The starting design was a 78-residue helical minibinder modelled against a bacterial CheC-like protein domain-containing protein. All structures and outcomes here were computed, and experiments might show otherwise.

Target sequence: MDTKAGQILERIAVTSLEKCVAKLSRISAGKWSVADARVSCRSMEEAIRDHAAHRGTGAAVYFDVKGEYPFTSMVIFRPEDIDTISRGFMGFSFSKLPSLNQAQELLLSELGNIILNALISSLSNTLKQSFLPTAPKCVQGETQYLLEALWTAVGRSGRHSLVTVTLDLQCDRTVTRSEVIALIPESMEKALVAAEVEGENK

Starting binder sequence: MTPEEYAREAVREAMIYVVRMLRVYVFNGDKENARRLRRWVEENERGLRELVRGNRELEEVLSLFLRKARVIAEAMSQ

Computed backbone of the complex, before any changes:
């Protein structure tokens, strides 16, 4: 990814997600914040390898986005963070009442849906293009394997840049770390740069 | 289905409804939707509390959850 496209993507991600997490914080027992927004040259192989250390059942919420610049994005919740996210957001841990564990998956799915749609709406506004996301899917498993499945589904082809945004939730002096991941096609990068240049000339 | 199982299912359904209001809060929050959520709480609180009466854990979860619904409704109206 060239430096200009990377800076534009980081700005879009920070702006859209800071507004979203500020709203979530107002109704949470904990505090959400954008800790880091980064466009990396890191490969999907490196991202998958980095997740090998997170053993146990995590979750991912993802959908495909159709339109002129098709792409896939996901939010990853680490296994060690899920109960803290539930407590920070709802005021209690769903694991205390096993009959309510299905509501935990729904909470993670809705949080992921909200986060991803905030990013997509900002990209849509910047590019003046309609993005057509599929219905979100929530899957549970080891995060390494969830990322492998995502990469296989994209076909491992085409030129893509990996955008990673880290979202922190602080609750009870514990800080969790969720990752928003998007595989951005080169054509979208070029379109973002072109849109910014046109805005400056007009 | 036992009365206890029924109470747990009723609480679960209420939690699903409130969790789904998160999306409304973030993307479509307005005074009309705030009033709708407040009315839902007013119409359902007594029945839900009666269903869970005597189950200390469900009583605590329901109280925290209904408070969350009211927090969301208040935030929607601002």
């Amino acid at each position: 990814m060239d430096t200009k496209a990377g800076q534009i993507l980081e700005r879009i991600a920070v702006t859209s997600l800071e507004k979203c997490v500020a709203k979530l914080s107002r109704i949470s027992a904990g505090k959400w914040s954008v800790a880091d927004a980064r466009v990396s040259c890191r490969s999907m192989e490196e991202a998958i390898r980095d997740h090998a250390a997170h053993r146990g059942t995590g979750a991912a919420v993802y959908f495909d986005v159709k339109g002129e610049y098709p792409f896939t994005s996901m939010v990853i919740f680490r296994p060690e963070d899920i109960d803290t996210i539930s407590r920070g957001f709802m005021g209690f841990s769903f694991s205390k009442l096993p009959s309510l564990n299905q509501a935990q998956e729904l909470l993670l799915s809705e949080l992921g849906n909200i986060i991803l749609n905030a990013l997509i709406s900002s990209l849509s506004n910047t590019l003046k293009q309609s993005f057509l996301p599929t219905a979100p899917k929530c899957v549970q498993g080891e995060t390494q394997y969830l990322l492998e499945a995502l990469w296989t589904a994209v076909g491992r082809s085409g030129r893509h840049s990996l955008v990673t945004v880290t979202l922190d939730l602080q609750c009870d002096r514990t800080v969790t770390r969720s990752e928003v991941i998007a595989l951005i096609p080169e054509s979208m990068e070029k379109a973002l740069v072109a849109a910014e240049v046109e805005g400056e000339n007009k | 289905m036992t009365p206890e199982e029924y109470a747990r299912e009723a609480v679960r359904e209420a939690m699903i409804y409130v969790v789904r209001m998160l999306r409304v809060y973030v993307f479509n929050g307005d005074k009309e939707n705030a009033r709708r959520l407040r009315r839902w709480v007013e119409e359902n609180e007594r029945g839900l509390r009666e269903l869970v009466r005597g189950n200390r854990e469900l009583e605590e979860v329901l109280s925290l959850f209904l408070r969350k619904a009211r927090v969301i409704a208040e935030a929607m109206s601002q």

The binder met the target with its first and third helices. Along helix 1, M15, I16 and V19 lay against target L100, A103, L106 and E110, while L22 touched target F89. Binder R23, V26 and F27 gathered around target I114, and binder Y25 and V26 hydrogen-bonded to target K23. On helix 3, E57, V61, L64 and F65 covered target M90, F92, L97 and L100. Binder K68 hydrogen-bonded to the backbone of target I27 and F89, and binder V71 and I72 rested on target I27.

Each mutant was compared with its parent, the best design up to that point.

## Y25F

Changing Y to F at position 25, in helix 1, left the ranking about the same. Removing the hydroxyl cost a hydrogen bond to the backbone of target K23, but the ring stayed against target K23 and I27 and also reached R26. Elsewhere, binder F65 met target F92, and the backbone of binder A75 hydrogen-bonded to target R26. These gains may have offset the loss. The change was not kept.

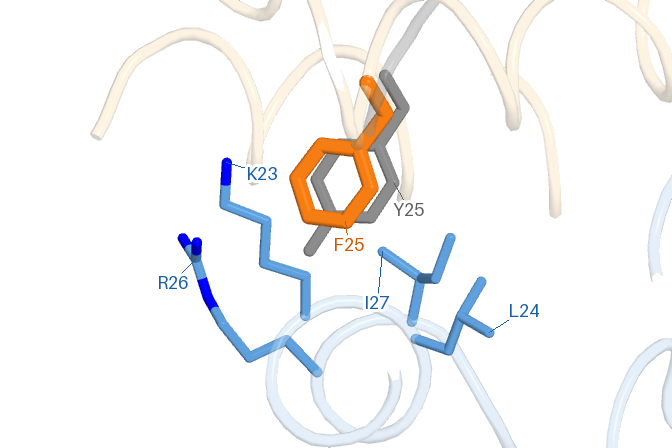
Y to F at position 25, with the old side chain in gray, the new one in orange and target K23, L24, R26 and I27 in blue. These views use one predicted model apiece and draw its polar contacts as dashes; some don't hold up in repeat predictions, and the text doesn't count them.

## V71K

The mutant with V to K at position 71, in helix 3, ranked level with the parent. Lysine preserved the contact with target I27 and added a hydrogen bond to the backbone of target S28, while binder V26 picked up target C20. An exposed hydrogen bond competes with water, which may explain the lack of benefit. The parent was retained.

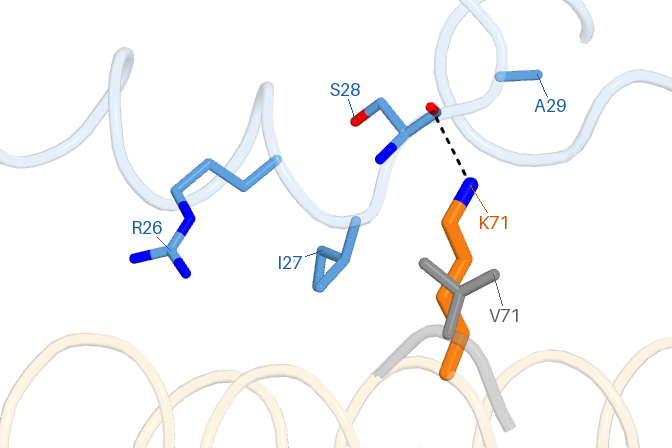
V to K at position 71, beside target R26, I27, S28 and A29.

## I16L

I to L at position 16, in helix 1, made no appreciable difference to the rank and was set aside. Isoleucine had rested against target L106, whereas leucine only grazed it, suggesting that a close fit here mattered little.

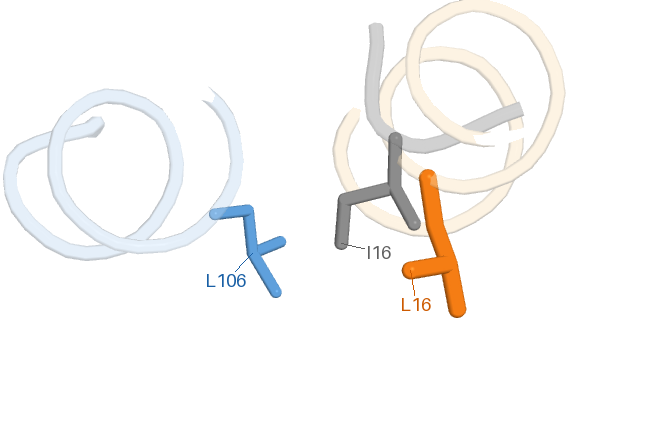
I to L at position 16, with target L106.

## L58I

With L to I at position 58, the design ranked neither higher nor lower. Neither side chain at this helix 3 position made lasting contact with the target, so the interface had little to gain or lose. Leucine stayed.

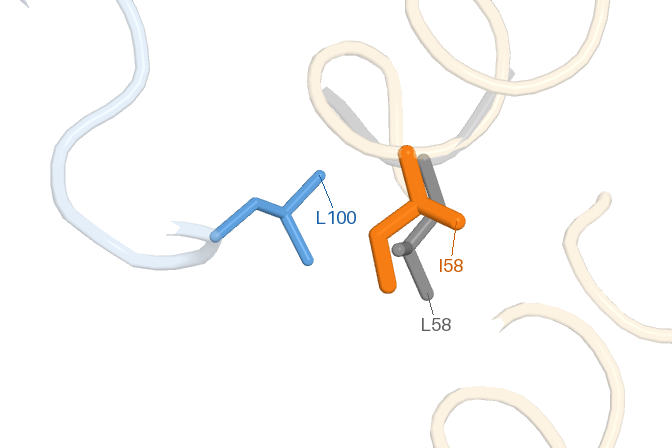
L to I at position 58, with target L100 and the old binder superimposed on the new pose.

## M15L

The ranking held steady after M to L at position 15, in helix 1. Methionine had touched target L100 and A103; leucine kept A103 and exchanged L100 for F94, while binder F65 lost target M90. This nonpolar patch seemed to accept either side chain, and the parent stood.

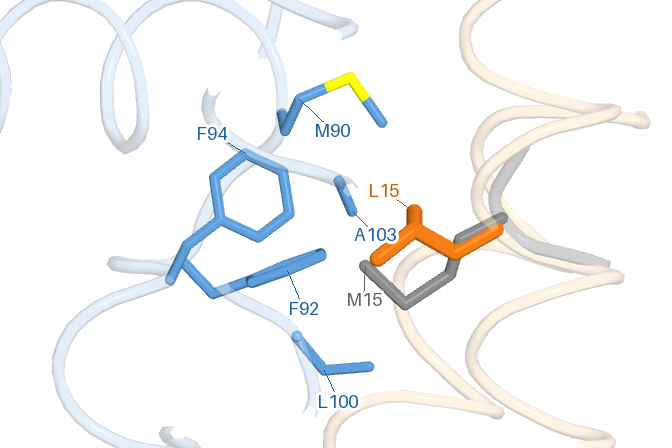
M to L at position 15, among target M90, F92, F94, L100 and A103.

## V26Y

V to Y at position 26, in helix 1, gave a better predicted binder. Tyrosine retained valine's backbone hydrogen bond to target K23 and its contact with target I114, and also lay against target C20 and K23. The larger ring probably covered surface that valine could not fill. Elsewhere, binder R20 gained target L106, while binder V19 and F27 lost target E110 and A118, respectively. This mutant became the parent.

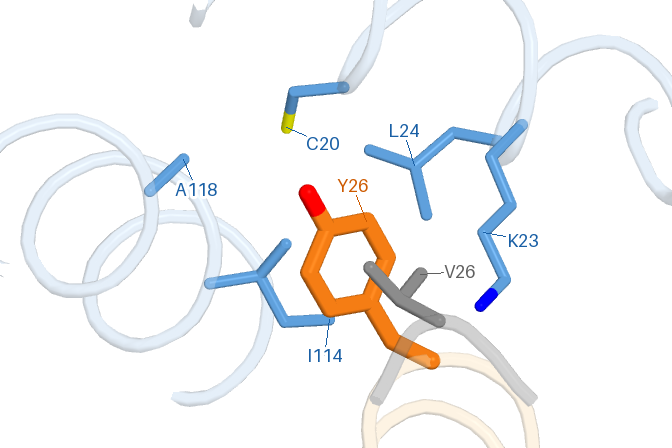
V to Y at position 26, with target C20, K23, L24, I114 and A118.

## V19E

The mutant carrying V to E at position 19, in helix 1, ranked far lower and was dropped. In the parent, valine sat against target L106 and L107. The mutant could not be placed reliably on the target, so its contacts were unknown. A likely cause was the cost of burying a negative charge against two leucines, close to the like charge of target E110.

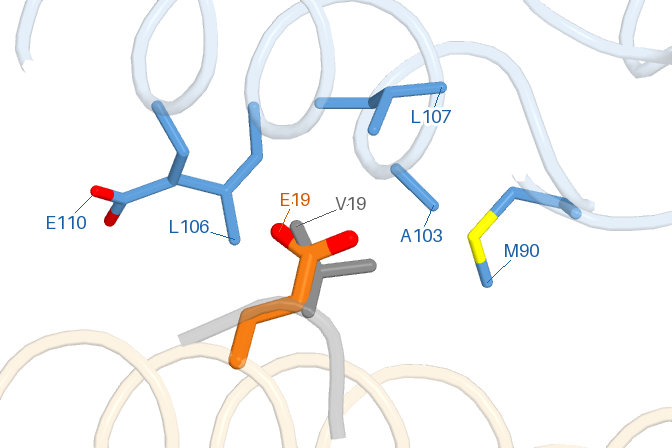
V to E at position 19, overlaid on the parent's pose near target M90, A103, L106, L107 and E110.

## Y25F alongside Y26

Made in the parent containing Y26, Y to F at position 25 again ranked about the same. The hydrogen bond to the backbone of target K23 disappeared, and the ring lay on target K23, R26 and I27. The hydroxyl thus appeared dispensable in both backgrounds, although Y25 remained in the parent.

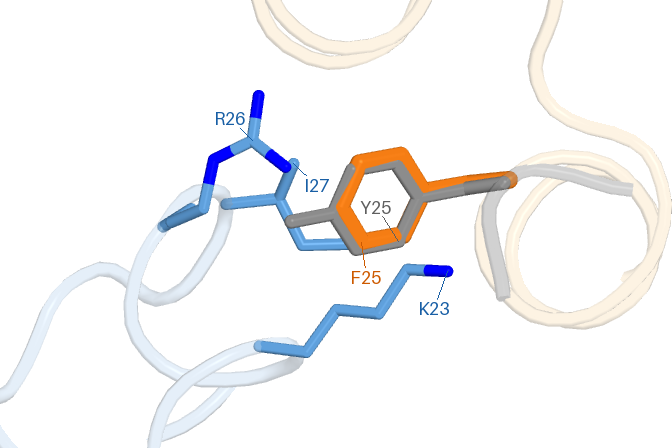
Y to F at position 25, next to target K23, R26 and I27.

## G29D

G to D at position 29, in a binder loop, produced a comparable predicted binder. Glycine had no persistent target contact, whereas aspartate formed a salt bridge with target K23. Binder R8 also gained a hydrogen bond to target S99. Solvent exposure, or the loss of glycine's backbone freedom, may have cancelled any advantage. The change was not carried forward.

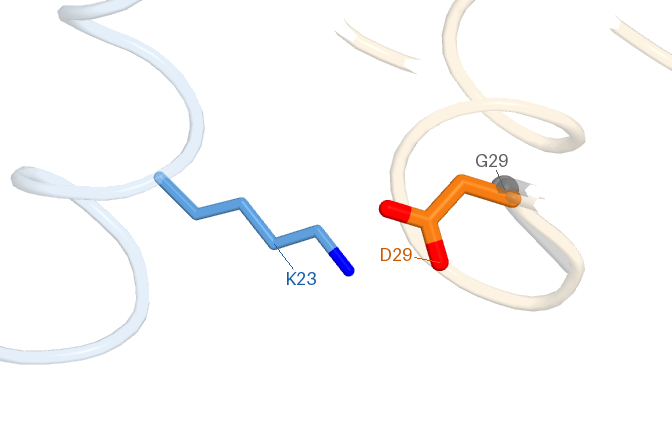
G to D at position 29, with target K23.

## Y25E and Y26M

Together, Y to E at position 25 and Y to M at position 26 made a far poorer predicted binder. The two tyrosines had covered target C20, K23, I27 and I114 and hydrogen-bonded to K23; without them, no dependable pose emerged. Loss of broad aromatic packing was a plausible cause, but neither change was tested alone, so the blame could not be divided. Both were discarded.

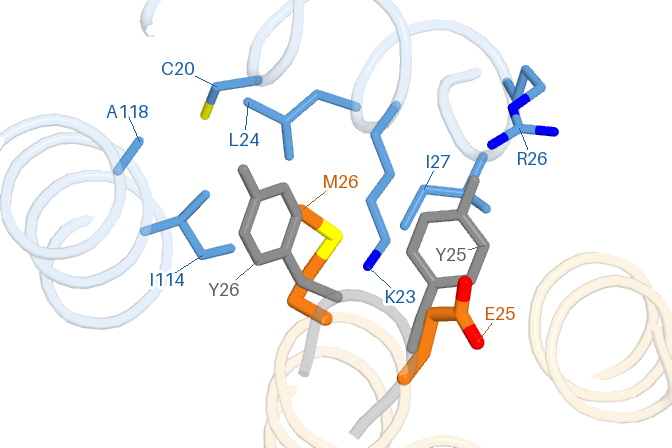
Y to E at position 25 and Y to M at position 26, with target residues including C20, K23, I27 and I114.

## F27A

The design ranked worse with F to A at position 27, in helix 1. Phenylalanine had leaned on target I114 and N117, while alanine made no stable contact. A new contact between binder R8 and target S99 apparently did not make up for the missing ring, and F27 was retained.

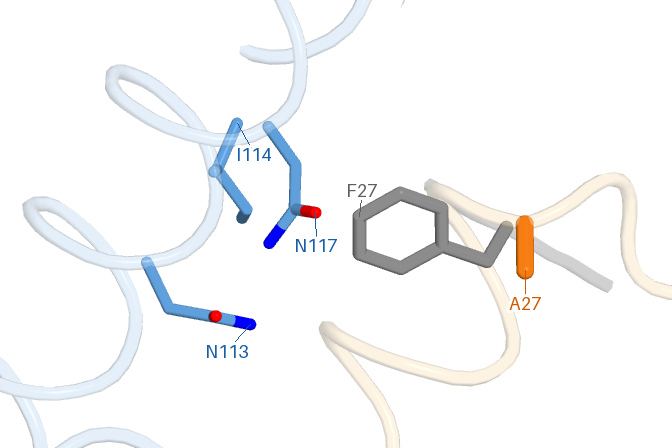
F to A at position 27, facing target N113, I114 and N117.

## R12H and V71K

Combining R to H at position 12 with V to K at position 71 gave a mutant that ranked higher. In helix 1, arginine had hydrogen-bonded to target Q102; histidine instead nestled against target L100 and Q102 and hydrogen-bonded to the backbone of target A103. Binder K71 kept target I27 and again bonded to the backbone of target S28. Because the lysine alone had been neutral in an earlier parent, the gain may have come from histidine's compact fit or from the combination, but histidine was never tested alone. Both changes passed into the new parent.

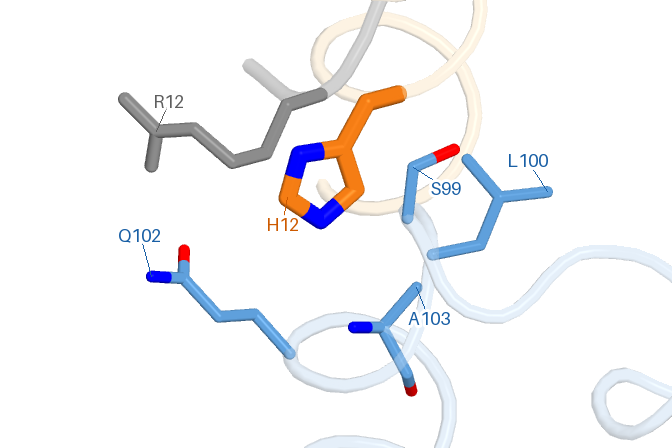
R to H at position 12, with target S99, L100, Q102 and A103.

## H12Y and I16M

H to Y at position 12, paired with I to M at position 16, left the rank essentially unchanged. Tyrosine kept only target L100, giving up Q102 and the hydrogen bond to A103. Methionine held isoleucine's contacts with target A103 and L106 and extended to Q102. Either the changes offset each other or neither mattered much, and neither was adopted.

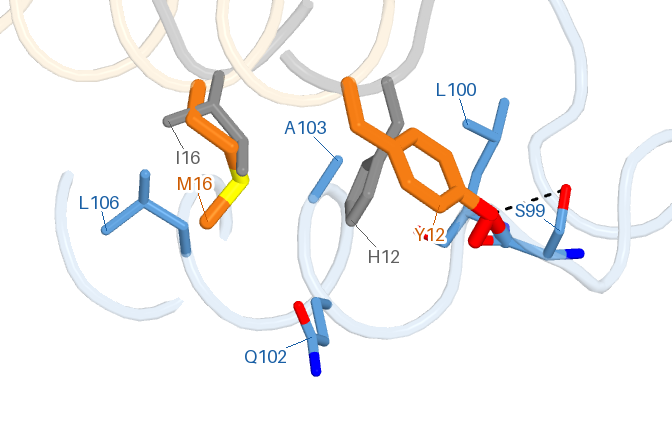
H to Y at position 12 and I to M at position 16, beside target S99, L100, Q102, A103 and L106.

## L22V

After L to V at position 22, in helix 1, the design ranked far worse. Leucine had only brushed target I27, L107, L111 and I114. The mutant adopted a different pose, with valine against target M90 and A103. Leucine's light contacts did not explain so large a drop; possibly the shorter, β-branched valine disturbed the helix or its seating. The parent kept L22.

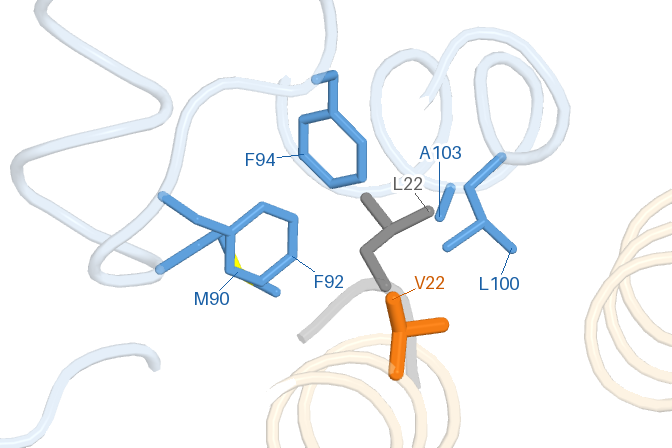
L to V at position 22, with the old binder superimposed on the new pose near target M90, F92, F94, L100 and A103.

## K68L

K to L at position 68, in helix 3, ranked better and was kept. Lysine in the parent had hydrogen-bonded to the backbone of target I27 and G88 and touched target F89 and M90. Leucine gave up those bonds and settled against target I27 and M90. Binder H12 also gained contact with target A103 and a hydrogen bond to the backbone of target S99. In this largely nonpolar site, lysine's bonds may not have repaid the cost of removing water from its charge.

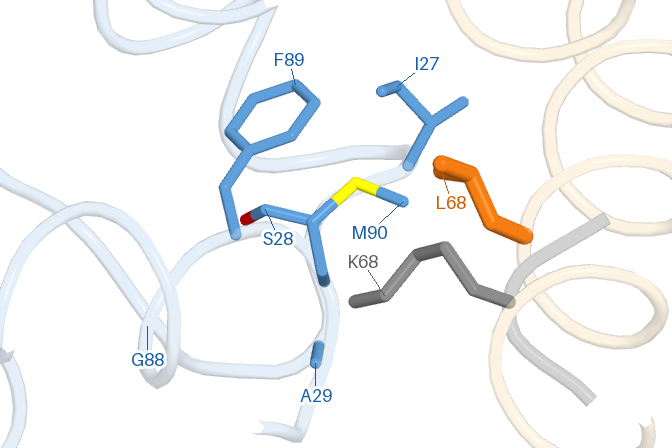
K to L at position 68, among target I27, S28, A29, G88, F89 and M90.

## Best design and target preferences

The best design carried R to H at position 12, V to Y at position 26, K to L at position 68 and V to K at position 71. It ranked far higher than the starting design, and its interface was predicted with confidence.

Final binder sequence: MTPEEYAREAVHEAMIYVVRMLRVYYFNGDKENARRLRRWVEENERGLRELVRGNRELEEVLSLFLRLARKIAEAMSQ

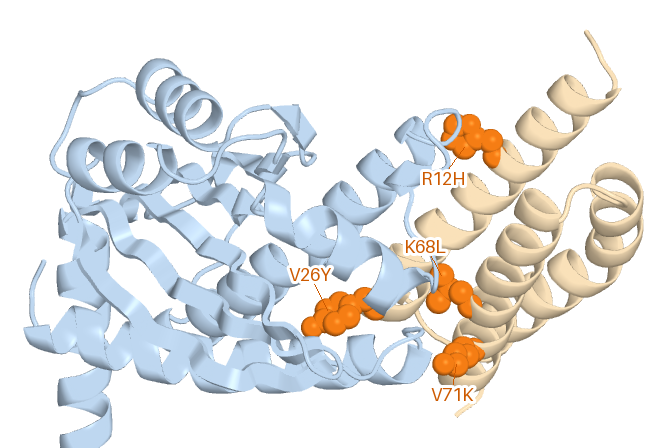
The final complex, with the target in pale blue, the binder in pale orange and side chains that differ from the start as orange spheres.

Overall, the predictions favored a largely nonpolar binder face with an aromatic cluster on helix 1. Position 25 accepted Y or F against target K23 and I27, position 26 did better with Y than V against target C20, K23 and I114, and position 27 did better with F than A against target I114 and N117. Aliphatic residues were preferred at binder position 19 (valine, against target M90, L106 and L107), position 22 (leucine, against target F89 and E110 in the final model) and position 68 (leucine, against target I27 and M90). Binder H12 and K71, each combining packing with hydrogen bonding to the target backbone, were favored as a pair.

Conservative changes at binder positions 15, 16 and 58 were tolerated, and an added polar contact at position 29 or 71 brought no predicted gain by itself. The predictions argued against placing a negative charge at position 19, shortening L22 to valine, replacing both tyrosines at positions 25 and 26 with nonaromatic residues, or removing the ring at position 27.